# Mutating a minibinder against a RING-type domain-containing protein

The target was a RING-type domain-containing protein from Eumetazoa.

Target sequence: MALCDYSLLCNFPKCRTKLSGFAWATACSHIFCDQHGSGEFSRTPAICPACSSALSGKLDIVRTELAPSEQYKAMVLVGLRPETILDISHRALAFWTYQVCSAYICFSSRG

Starting binder: GPGPAYERFFERMEEEAQGENGELFREVLKYQERLEDAARRRLRGEDPSEIDRELEESLARIPELAEENRETFERFFAELRAAQ

The predicted pose of the binder on its target:
Amino acid sequence: MALCDYSLLCNFPKCRTKLSGFAWATACSHIFCDQHGSGEFSRTPAICPACSSALSGKLDIVRTELAPSEQYKAMVLVGLRPETILDISHRALAFWTYQVCSAYICFSSRG
Amino acid sequence: GPGPAYERFFERMEEEAQGENGELFREVLKYQERLEDAARRRLRGEDPSEIDRELEESLARIPELAEENRETFERFFAELRAAQ
Repeated sequence: MALCDYSLLCNFPKCRTKLSGFAWATACSHIFCDQHGSGEFSRTPAICPACSSALSGKLDIVRTELAPSEQYKAMVLVGLRPETILDISHRALAFWTYQVCSAYICFSSRG
Repeated sequence: GPGPAYERFFERMEEEAQGENGELFREVLKYQERLEDAARRRLRGEDPSEIDRELEESLARIPELAEENRETFERFFAELRAAQ
């Protein structure tokens, strides 16, 4: 079975719902299902439920559509310089690897 | 300055990869490189089944190494969380 087919899991304590549709990603590199993300991040101050980091910055919480339309993909990065496009992509893949390692491979009962 | 947690994760991985129990961490760094290459190959239209199998094989070694080095790996994540 392919590792590229791993769904990321909601990082809300004990949730671990496979993420689909929309998800809420944070600057502390955590990600949440739409239910927990919309509930936890509608209040001030926003605090990450996975690690307790303060999420007060403008881009500290982003709601992302996980399977975006072809039209969205065609337009989302146009106009950016090539090195910026690659930097954005590299950061996104690093986030993915961090999440896969944390959620599937190295998590233990010790918290 | 605190960057995203994944940045510190990879900085610590690179540090640990230099140490005497570093094989586990080197395999994670290799997986990251292969993930990027696999994504490029998918965009070029290469067969997704083969790419996915290759990634699965690449990542399968990491759980084995993590189990063989369980205390080291658990300590790594505990230290990473404490620095948050």

Every structure and every effect on binding described here was computed, not measured.

1. The first step changed binder leucine 55 to valine in helix 3, where the leucine rested against target Cys4. The predicted complex was about as tight as before, so the starting design remained the incumbent, the best so far. Val55 only grazed target Tyr6, suggesting that the Cys4 contact mattered little.

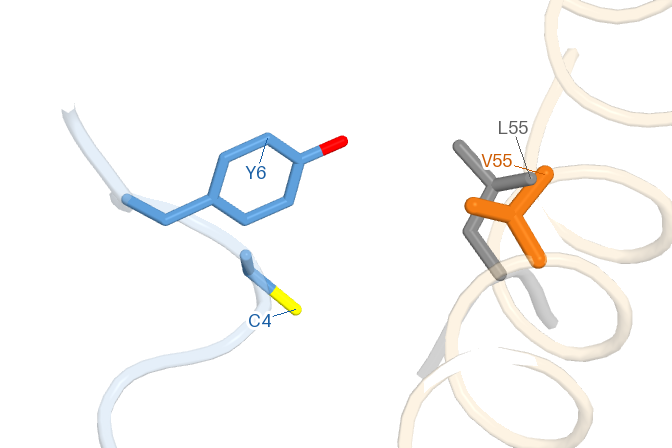
Leucine 55 to valine near target Cys4 and Tyr6, with the old side chain gray, the new one orange and target residues blue. Here and below, any dashes link polar atoms that lie close in one sampled model; the discussion ignores those that don't recur across predictions.

2. Proline 63 to phenylalanine replaced a helix 3 residue that touched target Ile105. With this mutation, the design was predicted to bind far better, and it became the incumbent. Phe63 lay against target Tyr104 and made a backbone hydrogen bond to it, while binder Ala66 and Glu67 also engaged that tyrosine. Both the added aromatic surface and the removal of a helical proline may have helped.

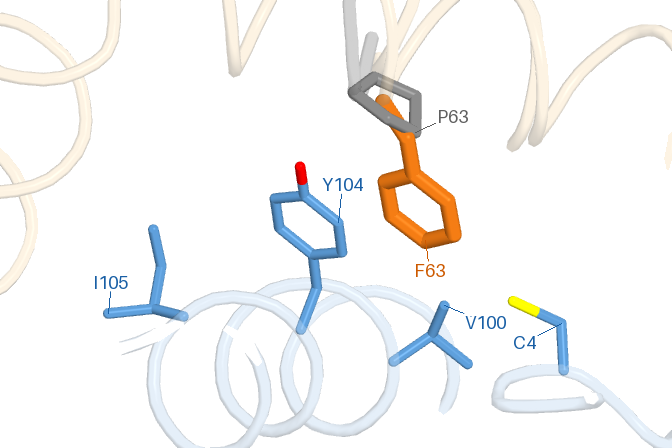
Proline 63 to phenylalanine, with target Val100, Tyr104 and Ile105.

3. In helix 2, glutamine 32 to asparagine shortened a side chain that touched target Leu93 and hydrogen-bonded to target Thr97. The mutation produced a gain in predicted binding and was kept. Asn32 retained the bond and now packed against Thr97, so the shorter amide may have fitted more snugly. Farther away, binder Glu74 gained a salt bridge to target Arg110.

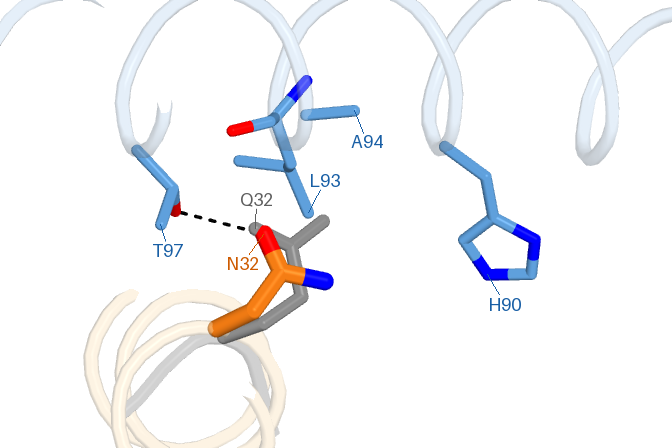
Glutamine 32 to asparagine, with target Leu93 and Thr97.

4. Leucine 80 to tyrosine enlarged a helix 4 residue that just brushed target Tyr98. The computed verdict was a loss. Tyr80 made fuller contact with Tyr98, but binder Phe77 lost its own contact there, and binder Phe73 left target Cys101. The new ring may have displaced more useful packing.

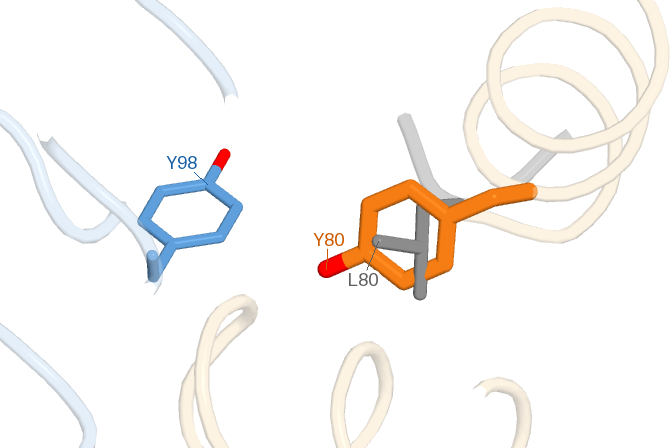
Leucine 80 to tyrosine beside target Tyr98.

5. Asparagine 32 to isoleucine swapped the binder amide bonded to target Thr97 for a branched hydrocarbon. For this variant, predicted affinity fell relative to the incumbent. Ile32 reached target His90, Leu93 and Ala94, but that packing apparently could not replace the hydrogen bond to the threonine.

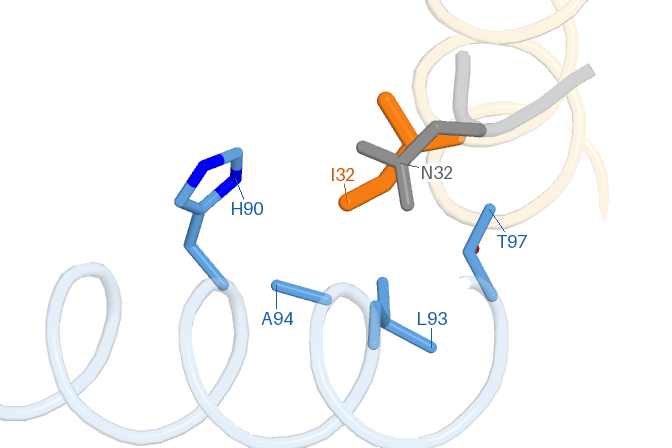
Asparagine 32 to isoleucine, with target His90, Leu93, Ala94 and Thr97.

6. This step paired arginine 70 to tryptophan with glutamate 74 to aspartate in helix 4. Arg70 had hydrogen-bonded to target Ser108 and lain against the like-charged target Arg110, while Glu74 had touched target Ile105 and formed a salt bridge with Arg110. The modelled complex was likely looser than the incumbent's. Trp70 leaned on Ser108 and Arg110, but Asp74 held no lasting contact. Lost polar interactions were a plausible cause, though neither mutation could be blamed alone.

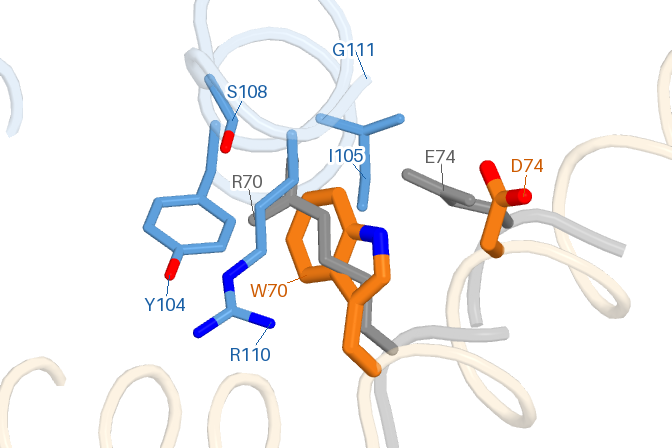
Arginine 70 to tryptophan and glutamate 74 to aspartate, with target Ile105, Ser108 and Arg110.

7. Valine 28 to lysine altered a helix 2 residue that sat against target Cys101. With lysine there, the design was predicted to bind far worse. The variant could not be placed reliably on the target, so its contacts were unknown. A long, charged side chain probably did not suit this nonpolar spot.

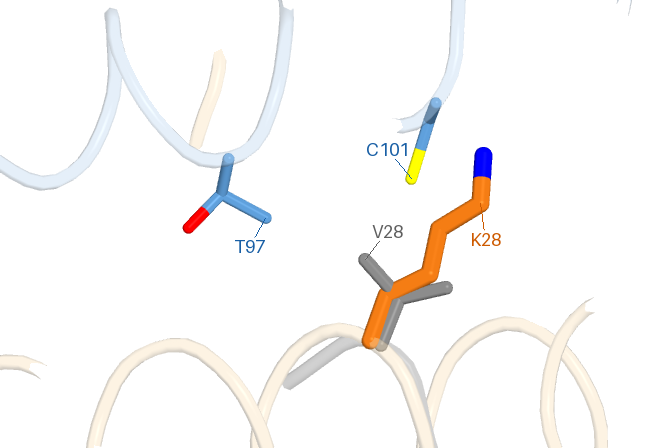
Valine 28 to lysine, laid onto the earlier design's pose, with target Thr97 and Cys101.

8. Asparagine 32 to glycine removed the binder side chain that touched and hydrogen-bonded to target Thr97. Introduced into the incumbent, it produced a large loss in predicted binding. Gly32 hardly reached Thr97. Like isoleucine, it gave up the bond, but it offered almost no packing in return and may also have loosened helix 2.

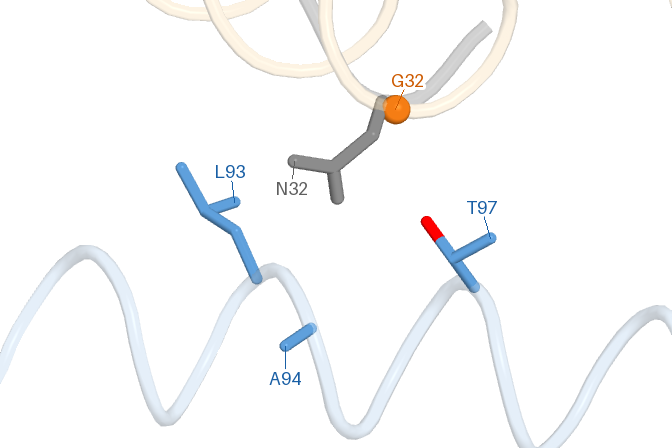
Asparagine 32 to glycine, with target Leu93, Ala94 and Thr97.

9. In helix 1, binder tyrosine 6 to proline replaced a residue that touched target Ser29, Arg91, Ala94, Phe95 and Tyr98 and made a backbone hydrogen bond to Ser29. The prediction came back as a loss. Pro6 still touched Ser29, Ala94 and Phe95, but neither it nor binder Ala5 bonded to Ser29. Proline's small ring and missing backbone NH could account for this.

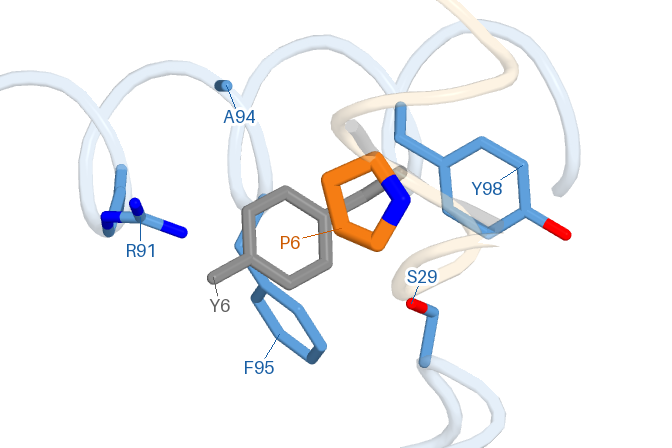
Binder tyrosine 6 to proline, with target Ser29, Arg91, Ala94, Phe95 and Tyr98.

10. Binder tyrosine 6 to leucine put an aliphatic side chain into that same site between target Ser29 and the target helix. Predicted affinity fell relative to the incumbent. Leu6 contacted target Ala94, Phe95 and Tyr98, but the backbone bonds to Ser29 again disappeared. Since leucine suits helices, the two results suggested that the tyrosine's broad reach was what mattered.

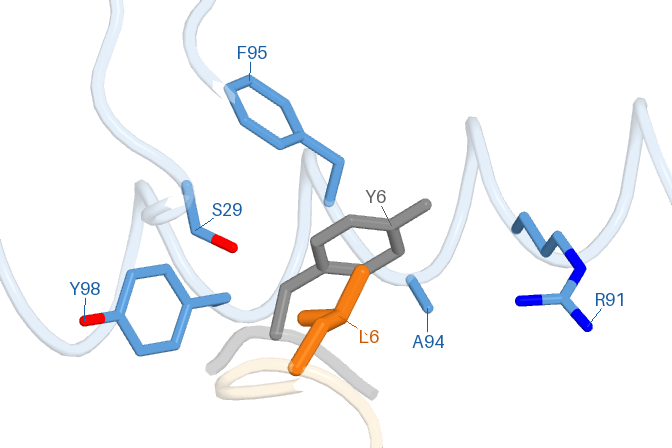
Binder tyrosine 6 to leucine, with target Ser29, Ala94, Phe95 and Tyr98.

11. Valine 28 to isoleucine came together with glutamate 67 to aspartate. Binder Val28 had touched target Cys101, and Glu67 in helix 3 had touched and hydrogen-bonded to target Tyr104. The modelled complex was likely tighter, and both mutations entered the incumbent. The new residues kept the same partners, while binder Glu74 lost its salt bridge to target Arg110. Isoleucine may have filled more space, or aspartate held its bond with less flexibility, but the contacts did not settle it.

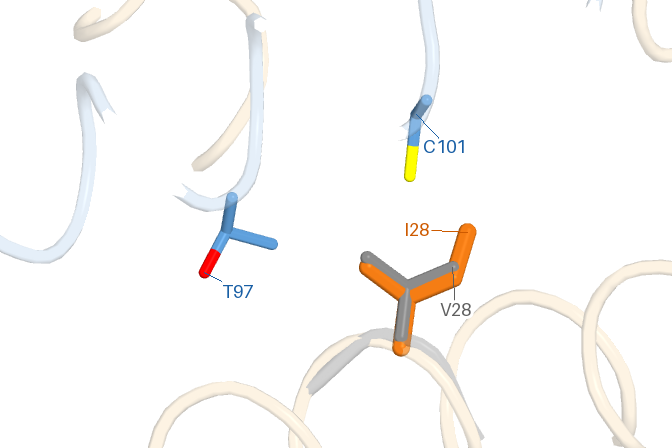
Valine 28 to isoleucine, with target Thr97 and Cys101.

12. Arginine 70 to proline changed a binder residue that now hydrogen-bonded to target Ser108 and the backbone of target Ile105. With this mutation, the design was expected to bind worse. Pro70 had no persistent partner on the target. The missing bonds probably contributed, and proline may also have strained helix 4.

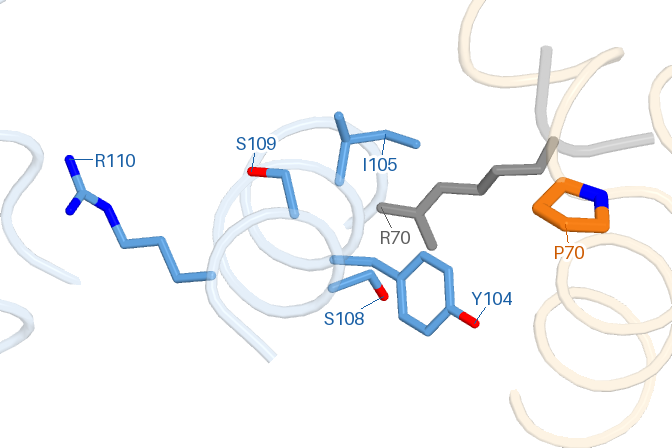
Arginine 70 to proline, with target Ile105 and Ser108.

13. Arginine 70 to proline was then combined with phenylalanine 73 to tyrosine. Binder Arg70 had bonded to target Ile105 and Ser108, and binder Phe73 had rested on target Cys101 and Ile105. Introduced into the incumbent, the pair produced a loss in predicted binding. Tyr73 stayed on Ile105 and hydrogen-bonded to the Cys101 backbone, but this apparently did not make up for Pro70, which again lacked a stable contact.

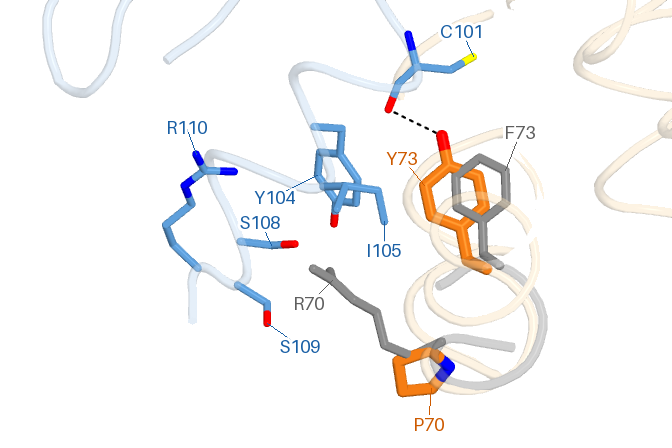
Arginine 70 to proline and phenylalanine 73 to tyrosine, with target Cys101, Ile105 and Ser108.

14. Alanine 5 to methionine in helix 1 accompanied glutamate 23 to proline in helix 2. Ala5 had made a backbone hydrogen bond to target Ser29, whereas Glu23 had no regular target partner. The computed verdict was neutral, and neither mutation was kept. Met5 preserved the bond and reached target Tyr98, Pro23 stayed off the interface, and binder Phe63 picked up target Ala2. The added contacts seemed to count for little.

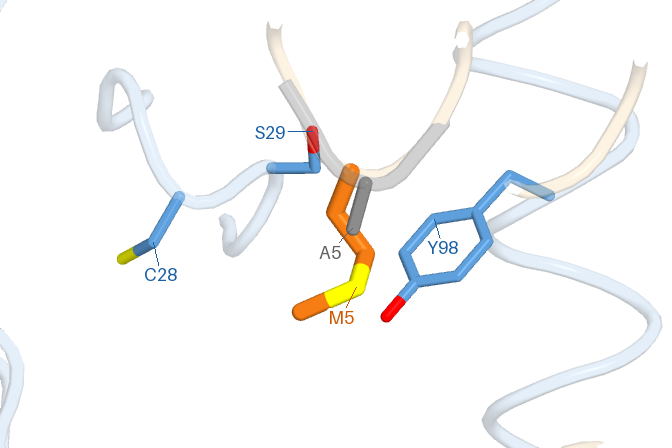
Alanine 5 to methionine, with target Cys28, Ser29 and Tyr98.

15. Alanine 5 to methionine was next made alone, at the binder position bonded to target Ser29. Predicted affinity stayed level, and the incumbent stood. Met5 again kept the bond and touched target Tyr98. This position probably contributed mainly through its backbone, and Pro23 had apparently not been masking a gain.

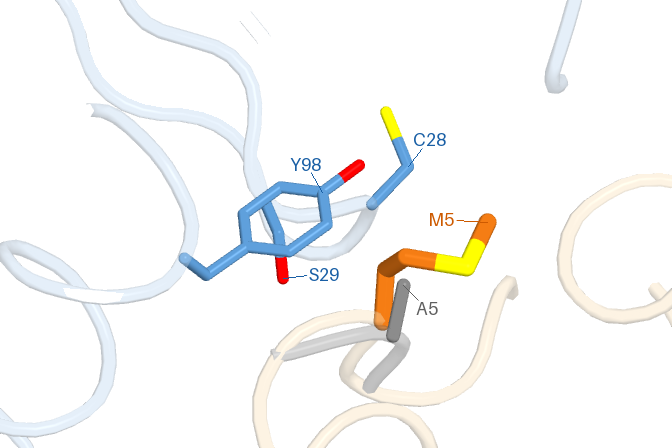
Alanine 5 to methionine beside target Cys28, Ser29 and Tyr98.

16. Phenylalanine 63 to proline restored the binder's starting residue where the aromatic ring lay against target Val100 and Tyr104. The modelled complex was likely far looser than the incumbent's. Pro63 touched only Tyr104, and binder Glu36 lost its hydrogen bond to target His90. This mirrored step 2, again pointing to aromatic packing, a more regular helix, or both.

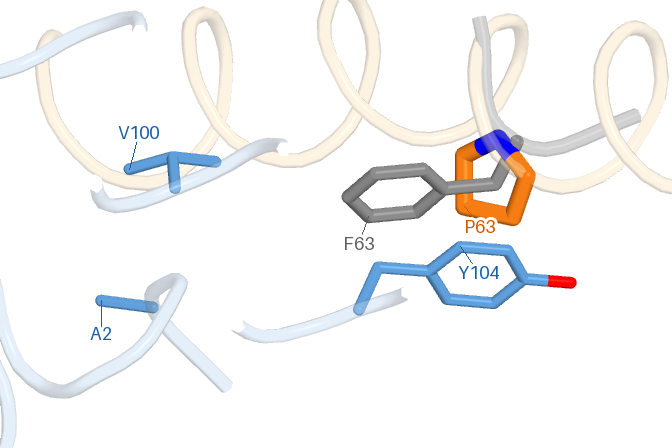
Phenylalanine 63 to proline, with target Ala2, Val100 and Tyr104.

17. Glutamate 20 to proline changed a binder loop residue with no sustained target contact. The variant was predicted to bind about equally well and was not kept. Pro20 also stayed clear of the target, and the loop presumably tolerated its rigid backbone.

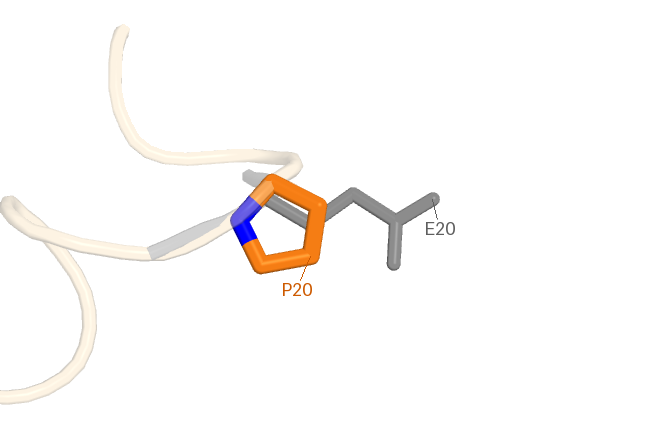
Glutamate 20 to proline, with no target residue close enough to draw.

18. Threonine 72 to isoleucine altered a helix 4 residue that had no consistent contact with the target. It produced no net change in predicted binding, and the incumbent stayed. Ile72 likewise found no partner, which probably explained the result, although binder Arg81 gained a hydrogen bond to target Ser102.

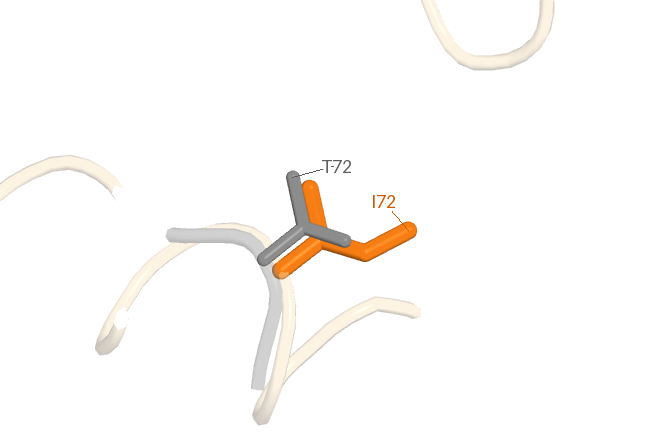
Threonine 72 to isoleucine, with no target residue near enough to show.

The best design was the incumbent from step 11, predicted to bind far better than the start and with a confidently modelled interface. It carried valine 28 to isoleucine, glutamine 32 to asparagine, proline 63 to phenylalanine and glutamate 67 to aspartate.

Final binder: GPGPAYERFFERMEEEAQGENGELFREILKYNERLEDAARRRLRGEDPSEIDRELEESLARIFELADENRETFERFFAELRAAQ

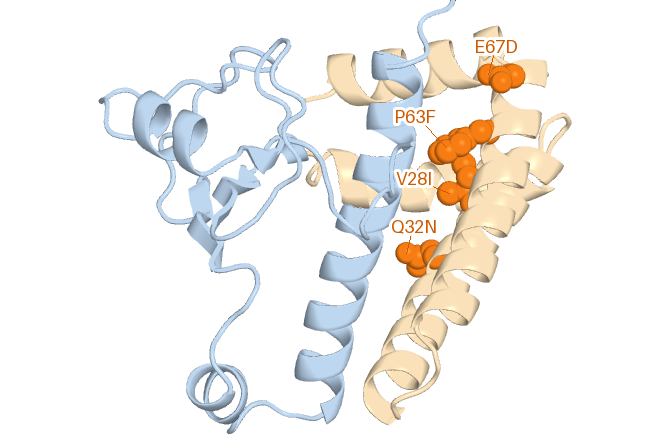
The final complex, with the target pale blue, the binder pale orange and side chains that differ from the start as orange spheres.

The predictions favored a binder that covered the target helix from His90 to Ile105 with nonpolar side chains and well-placed hydrogen bonds. They preferred aromatic rings at binder position 6, where tyrosine spanned target Ser29 and that helix, and at position 63, where phenylalanine met target Val100 and Tyr104. Binder Phe9, Phe10, Phe73 and Phe77 supplied further packing. Among polar residues, they favored a short amide at binder position 32 for target Thr97, and arginine at 70 for target Ser108 and the Ile105 backbone. Binder Ile28 against target Cys101 and binder Asp67 against target Tyr104 were favored as a pair.

On the binder, the predictions disfavored lysine at 28, isoleucine or glycine at 32, leucine at 6, tyrosine at 80, tryptophan at 70 together with aspartate at 74, and proline at 6, 63 or 70. Mutations away from the interface made little difference, and a new contact often failed to repay the loss of an established one.